# Side-chain changes in a minibinder against a Cellulomonas TetR regulator

The target is a transcriptional regulator of the TetR family from Cellulomonas. The site considered here consists mainly of helices and the short loops beside them, and the binder is a 75-residue minibinder with three helices.

Target sequence: MPVPDPPPATGPGRPRATTHRALRDAAMREFATHGYAATSVQRIAEVAGIGRNTFFRYFPSKVALLGDDYAANQEVVARHLRDAPAGGDALDQVVDAVRASIRYDDADREFYRLRLTVLADDPTVPAEWARPLVSGWAELVAAHVLASAADRGPHSRAVAEAVGYGVRGVLSSVMASWADGELDLQEALDLLGATVREMFGASVRGLVDG

Starting binder: SEEEANKFFDKAMDSIAYKLLSKGKSLKDISDEDIKEEIEEFVEENQEEFEEKFEGEELIEEVIEIFENEKEKVR

Modelled complex:
């Protein structure tokens, strides 16, 4: 019996979160199987067992499904950086913030892997949609690193920006390894921290010392 | 038909959502006026198809409600 009725639950625990995840996962499978443009909101809702109008209570659009966790993860990074103690190690604070923003479990591997495939390979998804979905917190990281620098001249800005984009690049790589099953999540996040510190530790210390 | 109208609505929502969010505003900062402006731009760009499939006030109200629900989730 189709009931367009979130968040009322006939299931256990947290029905709205369960329906959100089920809808997200169903959508990614449909996109990967039938193509992004060919998959309608109506079809996604049918596969998930909900009404079309109920879909919109969870996601404003199909493109929002591609960036499901983006805004929430960015806010976690922003909050951790705002709350970080003054005078602490800026790069450690960045690593801690990024780790805190990653709240996946094994049930999310398929979603993450399929999303990567759809964003990379589906010709009906404009390539420019991927950039706004993922780039914003790199700028927050750069600002945090620059705030720790002895000066804010062009060298410091360039280093801080390189850190922001570099951390994003390392994160993307280790998360792909997690999604493919090569690493568990803890291993991926440990590798993120180790790699970021290896690549940027001396550079960021140099900014602080002047 | 209803199916054709639903597909056009889906296209409109993707275009509008992308334009609003790509302007760098967080969801909580998007006003009803921002939403209305983007709807009007979308309608101008797709005027013939829009006039076949929708009454404009219904589209505006529905889109605003969807984005108000999204703003609730930013907590």
């Amino acid at each position: 019996m189709p009931v367009p009725d979130p968040p009322p639950a006939t299931g256990p625990g947290r029905p709205r979160a369960t329906t959100h995840r089920a809808l997200r996962d169903a959508a990614m499978r449909e996109f990967a199987t039938h193509g992004y443009a060919a998959t309608s909101v109506q079809r996604i809702a049918e596969v998930a067992g909900i009404g079309r109008n109920t879909f919109f209570r969870y996601f404003p659009s199909k493109v929002a499904l591609l960036g499901d966790d983006y805004a929430a993860n960015q806010e976690v990074v922003a909050r951790h950086l705002r709350d970080a103690p003054a005078g602490g190690d800026a790069l450690d604070q960045v690593v801690d913030a990024v780790r805190a923003s990653i709240r996946y479990d094994d049930a999310d591997r398929e979603f993450y892997r399929l999303r990567l495939t759809v964003l990379a390979d589906d010709p009906t998804v404009p390539a420019e949609w991927a950039r706004p979905l993922v780039s914003g917190w790199a700028e927050l990281v750069a600002a945090h690193v620059l705030a720790s620098a002895a000066d804010r001249g062009p060298h410091s800005r360039a280093v801080a920006e390189a850190v922001g984009y570099g951390v994003r690049g390392v994160l993307s790589s280790v998360m792909a390894s997690w999604a493919d099953g090569e690493l568990d999540l803890q291993e991926a996040l440990d590798l993120l921290g180790a790699t970021v510190r290896e690549m940027f530790g001396a550079s960021v210390r140099g900014l602080v010392d002047g | 038909s209803e199916e054709e109208a639903n597909k056009f609505f889906d296209k409109a929502m993707d275009s509008i959502a992308y334009k609003l969010l790509s302007k760098g505003k967080s969801l909580k900062d998007i006003s009803d006026e921002d939403i209305k402006e983007e709807i009007e731009e979308f309608v101008e760009e797709n005027q013939e198809e829009f006039e076949e499939k929708f009454e404009g006030e219904e589209l505006i109200e529905e889109v605003i409600e969807i984005f108000e629900n999204e703003k609730e989730k930013v907590r």

All structures and effects described here come from computation, and none was measured experimentally. Each design alters the best design so far and is compared with it. At first this is the starting binder, which has no reliably predicted position on the target.

## 1. Leu21Gln

Leu21Gln, in the binder's first helix, is predicted to impair binding. The change makes a hydrophobic side chain polar, but neither version docks reliably, so no contact can be blamed. Leu21 stays.

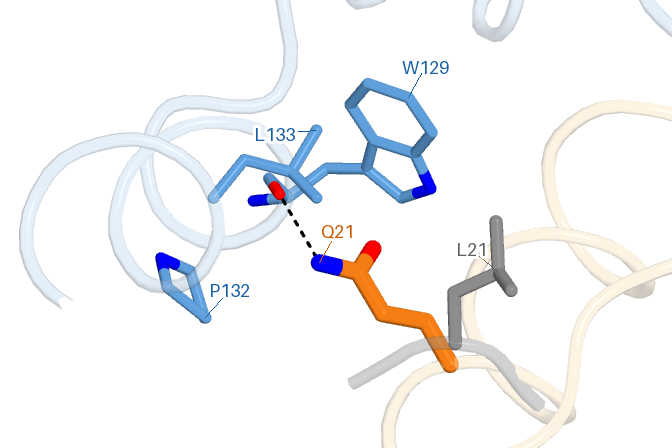
Leu21Gln near target Trp129, Pro132 and Leu133, with the old side chain in gray, the new one in orange and target residues in blue. Dashes in these pictures mark polar contacts in a single prediction; the text counts only contacts that most of the models share.

## 2. Glu62His and Arg75Gly

Together, Glu62His in the third helix and Arg75Gly at the binder's C-terminus leave predicted binding about the same. Both remove a charge, but the placement remains uncertain, so the design says little about either position. Neither change is kept.

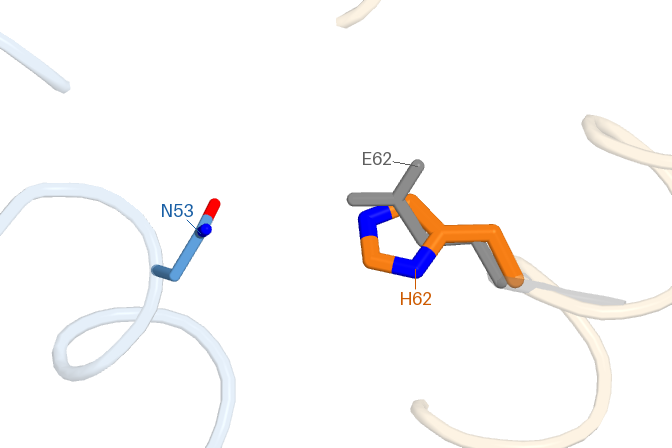
Glu62His with target Asn53.

## 3. Met13Tyr

The first-helix change Met13Tyr is predicted to impair binding. A rigid aromatic ring may be harder to accommodate than flexible methionine, although there is no dependable pose in which to check this. The starting binder remains the best design so far.

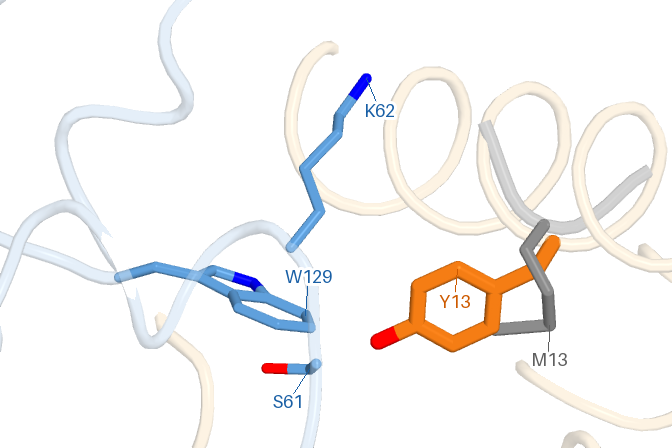
Met13Tyr near target Ser61, Lys62 and Trp129, with the old binder laid onto the new pose.

## 4. Phe9Leu and Asp10Asn

Combining Phe9Leu and Asp10Asn in the first helix is predicted to impair binding. One removes a ring and the other a negative charge. The binder still has no settled position, and the two effects cannot be separated. Both changes are dropped.

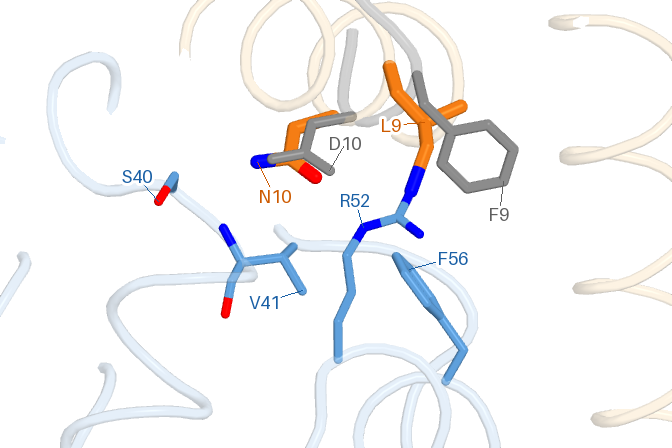
Phe9Leu and Asp10Asn near target Ser40, Val41, Arg52 and Phe56.

## 5. Tyr18Ile and Glu70Arg

Tyr18Ile in the first helix, paired with Glu70Arg in the third, is predicted to improve binding. A well-defined pose now appears. Binder Ile18 rests against target Val63, Pro126, Glu128 and Trp129, a largely nonpolar patch suited to a compact hydrophobic group.

Binder Arg70 lies against target Pro60 and hydrogen-bonds to the backbone of Phe56, Arg57 and Tyr58. These residues end a helix, where exposed carbonyl oxygens should welcome arginine and repel glutamate. Neither change can be credited alone, and both are carried forward.

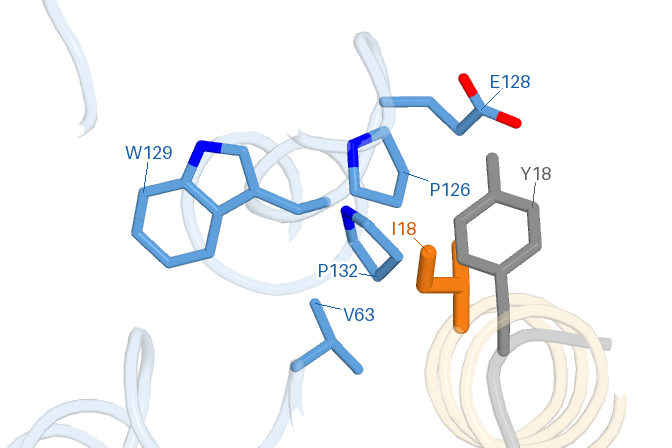
Tyr18Ile among target Val63, Pro126, Glu128, Trp129 and Pro132.

## 6. Asn69Asp

Asn69Asp makes little difference to predicted binding. This third-helix position has no persistent contact with the target as either residue, which probably explains why the added charge is tolerated. Elsewhere, binder Leu21 gains contact with target Leu133, but the change is not adopted.

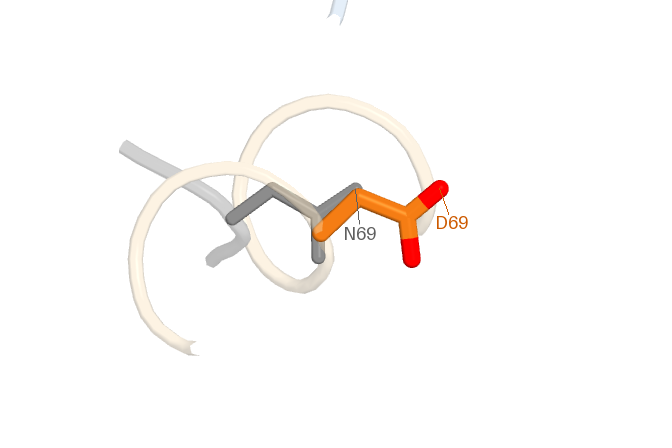
Asn69Asp, with no target residue near enough to be drawn.

## 7. Asp14Leu

Asp14Leu is predicted to impair binding severely. In the best design so far, Asp14 of the first helix hydrogen-bonds to target Tyr36 and to the backbone of Lys62 and Val63, while also touching Val63. Those backbone groups begin a helix, where free amide hydrogens suit a carboxylate. Leucine cannot accept these bonds, the likely reason that the defined pose is lost. Asp14 is retained.

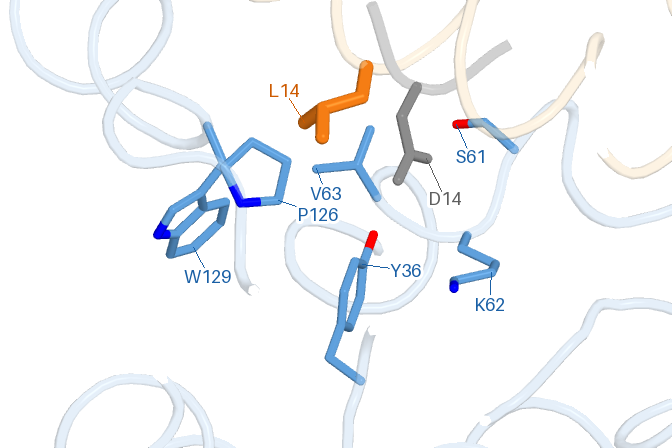
Asp14Leu near target Tyr36, Lys62 and Val63, with the variant laid onto the earlier design's pose.

## 8. Met13Tyr and Arg70Glu

Applied together, Met13Tyr and Arg70Glu are predicted to impair binding greatly. Binder Met13 had rested on target Ser61, and Arg70 had bonded to the backbone from Phe56 to Tyr58, but the variant no longer docks reliably. Glutamate cannot donate those hydrogen bonds, and tyrosine was already unfavorable in design 3, so either may contribute. Both are discarded.

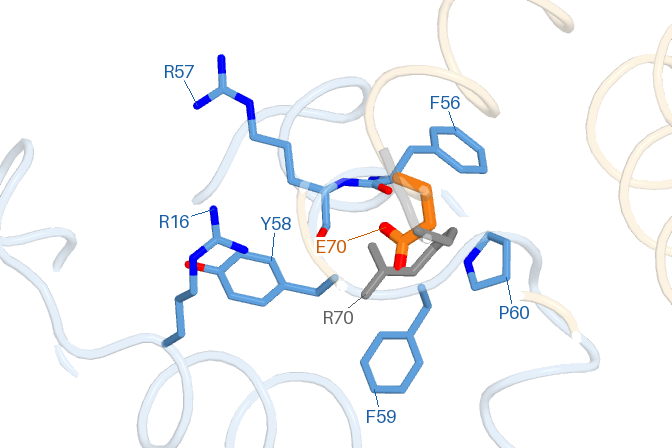
Arg70Glu beside target Phe56, Arg57, Tyr58 and Pro60.

## 9. Lys73Tyr

Predicted binding is essentially unchanged by Lys73Tyr, in the binder's tail. Lysine touches target Arg57 and bonds to its backbone, but sits near the positive charge of Arg16. Tyrosine instead lies against target Pro7, Arg16 and Arg57, while binder Glu72 reaches Pro4. Relieved repulsion and new packing may simply offset the lost hydrogen bond. Lys73 stays.

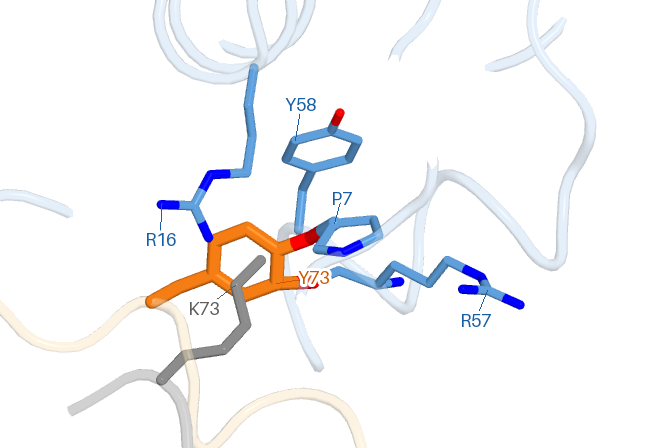
Lys73Tyr with target Pro7, Arg16, Arg57 and Tyr58.

## 10. Asp10Gln

The first-helix change Asp10Gln is predicted to impair binding sharply. Binder Asp10 hydrogen-bonds to the backbone of target Val41, at the start of another helix, and nestles against Val41 and Lys62. With glutamine, the pose becomes uncertain. The site appears to need a short, negatively charged side chain, which would also fit the result of design 4, where asparagine was one of the changes. Asp10 is kept.

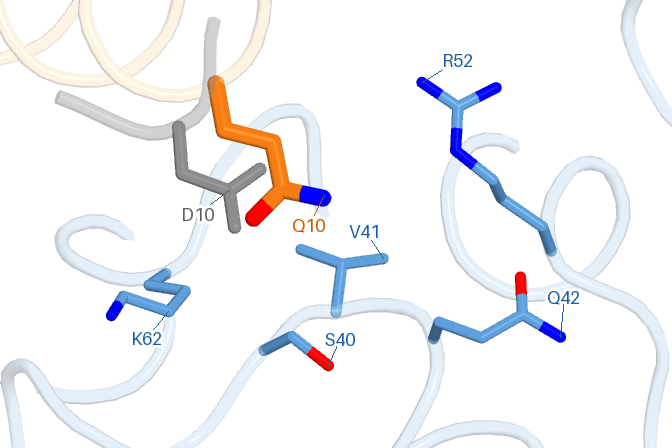
Asp10Gln near target Ser40, Val41, Gln42, Arg52 and Lys62.

## 11. Ala17His

Ala17His, also in the first helix, is predicted to improve binding. Alanine only grazes target Ser61 and Val63, whereas histidine hydrogen-bonds to Ser61 and fits against Ser61, Val63 and Ala64. The ring seems to fill unused space while offering a polar partner to the serine. This becomes the best design so far.

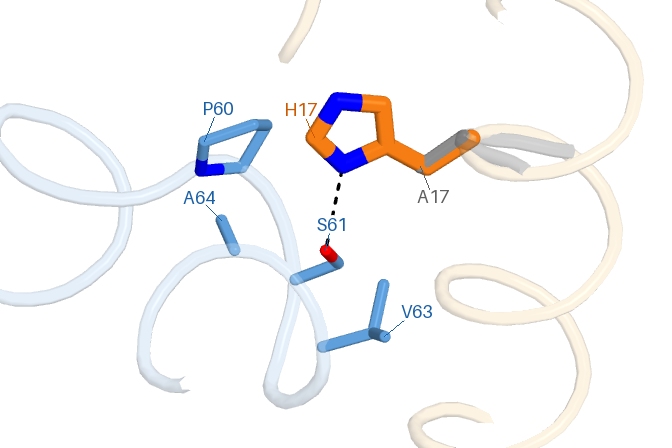
Ala17His with target Pro60, Ser61, Val63 and Ala64.

## 12. Asn6Asp and Met13Val

With Asn6Asp and Met13Val in the first helix, predicted binding stays about level. Binder position 6 remains peripheral, brushing target Gln42 and Arg52 before and Ser40 and Gln42 after. Valine preserves methionine's contact with target Ser61, suggesting that a smaller aliphatic group suffices. Binder Asp10 loses contact with Lys62, and His17 with Val63 and Ala64, at no evident net cost. Neither change is retained.

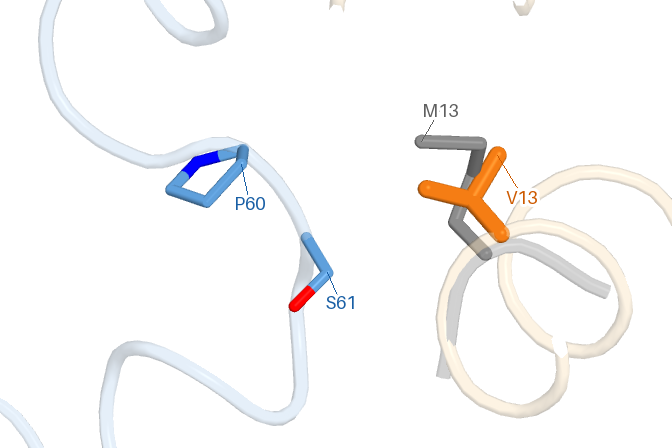
Met13Val beside target Pro60 and Ser61.

## 13. Lys7Ala and Leu27Val

Lys7Ala in the first helix and Leu27Val in the following loop are jointly predicted to impair binding. Alanine gives up lysine's contact with target Ala38, while valine sits more fully on target Pro60 than leucine did.

The binder also shifts. Target Arg52 loses its salt bridge to binder Glu62 and its contact with Phe9, instead forming a salt bridge with Asp10 and a hydrogen bond with Asn6. Binder Asp10 also leaves target Lys62. This arrangement appears less favorable, though either change could cause it, and both are dropped.

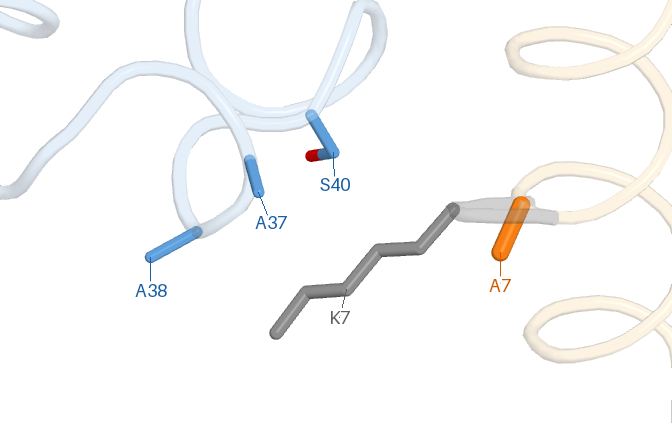
Lys7Ala near target Ala37, Ala38 and Ser40.

## 14. Leu21Lys and Arg70Gln

The combination of Leu21Lys and Arg70Gln has little effect on predicted binding. Lysine abandons leucine's contacts with target Pro132 and Leu133, so these seem dispensable here. Binder Gln70 still touches target Pro60 and bonds to the backbone, now at Phe56 rather than Arg57 and Tyr58. A neutral hydrogen-bond donor can apparently stand in for arginine.

Elsewhere, binder Asp10 loses contact with target Lys62, and Lys73 is no longer near the like charge of target Arg57, so gains and losses may cancel. The best design so far is unchanged.

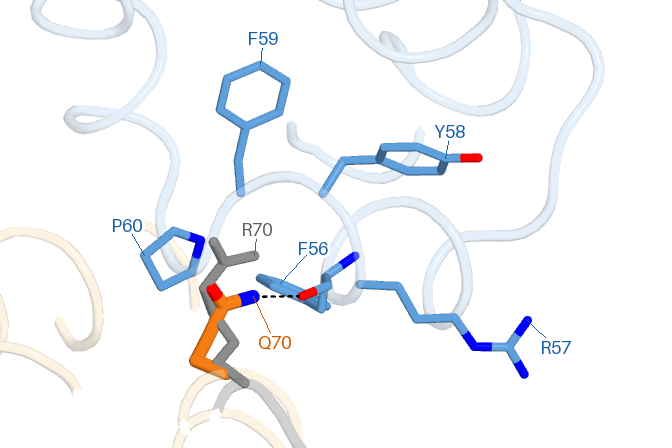
Arg70Gln beside target Phe56, Arg57, Tyr58 and Pro60.

## 15. Lys7Leu

Lys7Leu is predicted to improve binding. Leucine keeps the contact with target Ala38 and extends it to Ser40. A branched hydrocarbon probably covers these small residues better than flexible, charged lysine. Meanwhile, binder Arg70 exchanges its backbone bond to target Tyr58 for one to Phe56, and His17 loses contact with Val63. The change is carried forward.

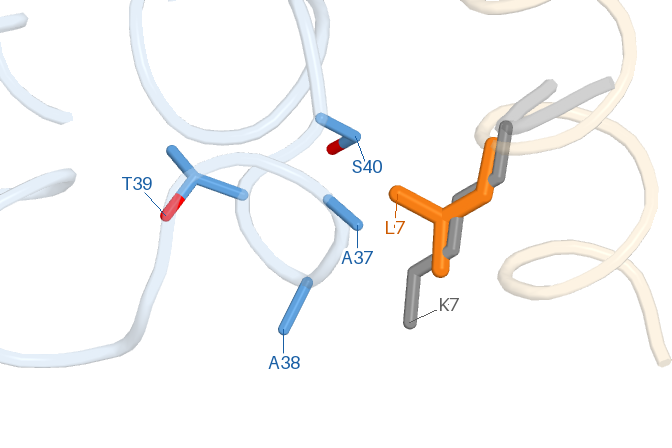
Lys7Leu with target Ala37, Ala38, Thr39 and Ser40.

## 16. Lys28Phe and Phe67Lys

Lys28Phe in a loop and Phe67Lys in the third helix are together predicted to improve binding. Neither position touches the target consistently, before or after. Binder His17 regains contact with target Val63, and Leu27 leaves Pro60. These contacts do not explain the gain, which might arise within the binder's own fold. Both changes are kept.

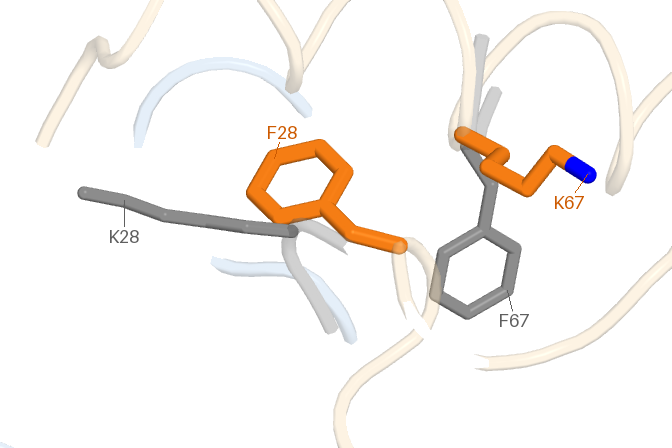
Lys28Phe and Phe67Lys, with no target residue near enough to be drawn.

## The resulting binder

Design 16 is the best overall, with a well-defined modelled interface and far better predicted binding than the start. It carries Lys7Leu, Ala17His, Tyr18Ile, Lys28Phe, Phe67Lys and Glu70Arg.

Final binder: SEEEANLFFDKAMDSIHIKLLSKGKSLFDISDEDIKEEIEEFVEENQEEFEEKFEGEELIEEVIEIKENRKEKVR

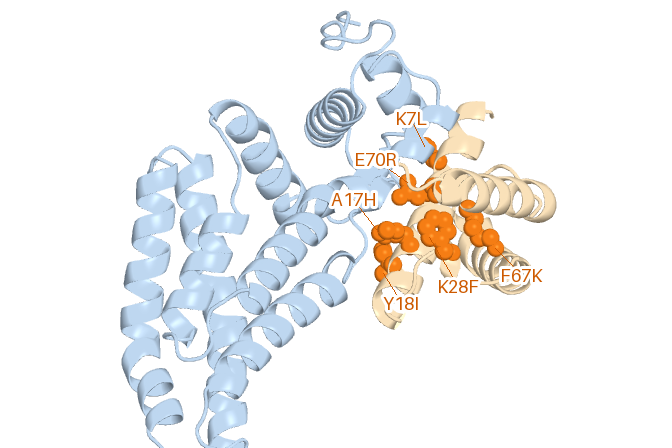
The whole final complex, with the target in pale blue, the binder in pale orange and side chains that differ from the start as orange spheres.

## What the target wants from a binder

The predictions favor a binder that complements exposed backbone at the ends of the target's helices. The clearest preferences are for aspartate at binder position 10, facing target Val41, and at position 14, facing Tyr36, Lys62 and Val63. Position 70 suits a long hydrogen-bond donor beside target Phe56 and Arg57, either arginine or, apparently, glutamine.

Around these anchors, the models favor close packing from the first helix: Leu7 on target Ala38 and Ser40, methionine or perhaps valine at position 13 on Ser61, His17 on Ser61, Val63 and Ala64, and Ile18 on Val63, Pro126 and Trp129. Binder Phe9 and Ile66 also cover target Phe56, and Glu62 forms a salt bridge with Arg52, although none of these was tested alone. Leu21, on target Pro132, appears less critical.

The predictions argue against replacing either anchoring aspartate and against tyrosine at position 13. Less certainly, because each was assessed alongside another change, they also disfavor a negative charge at position 70 and a side chain as short as alanine at position 7.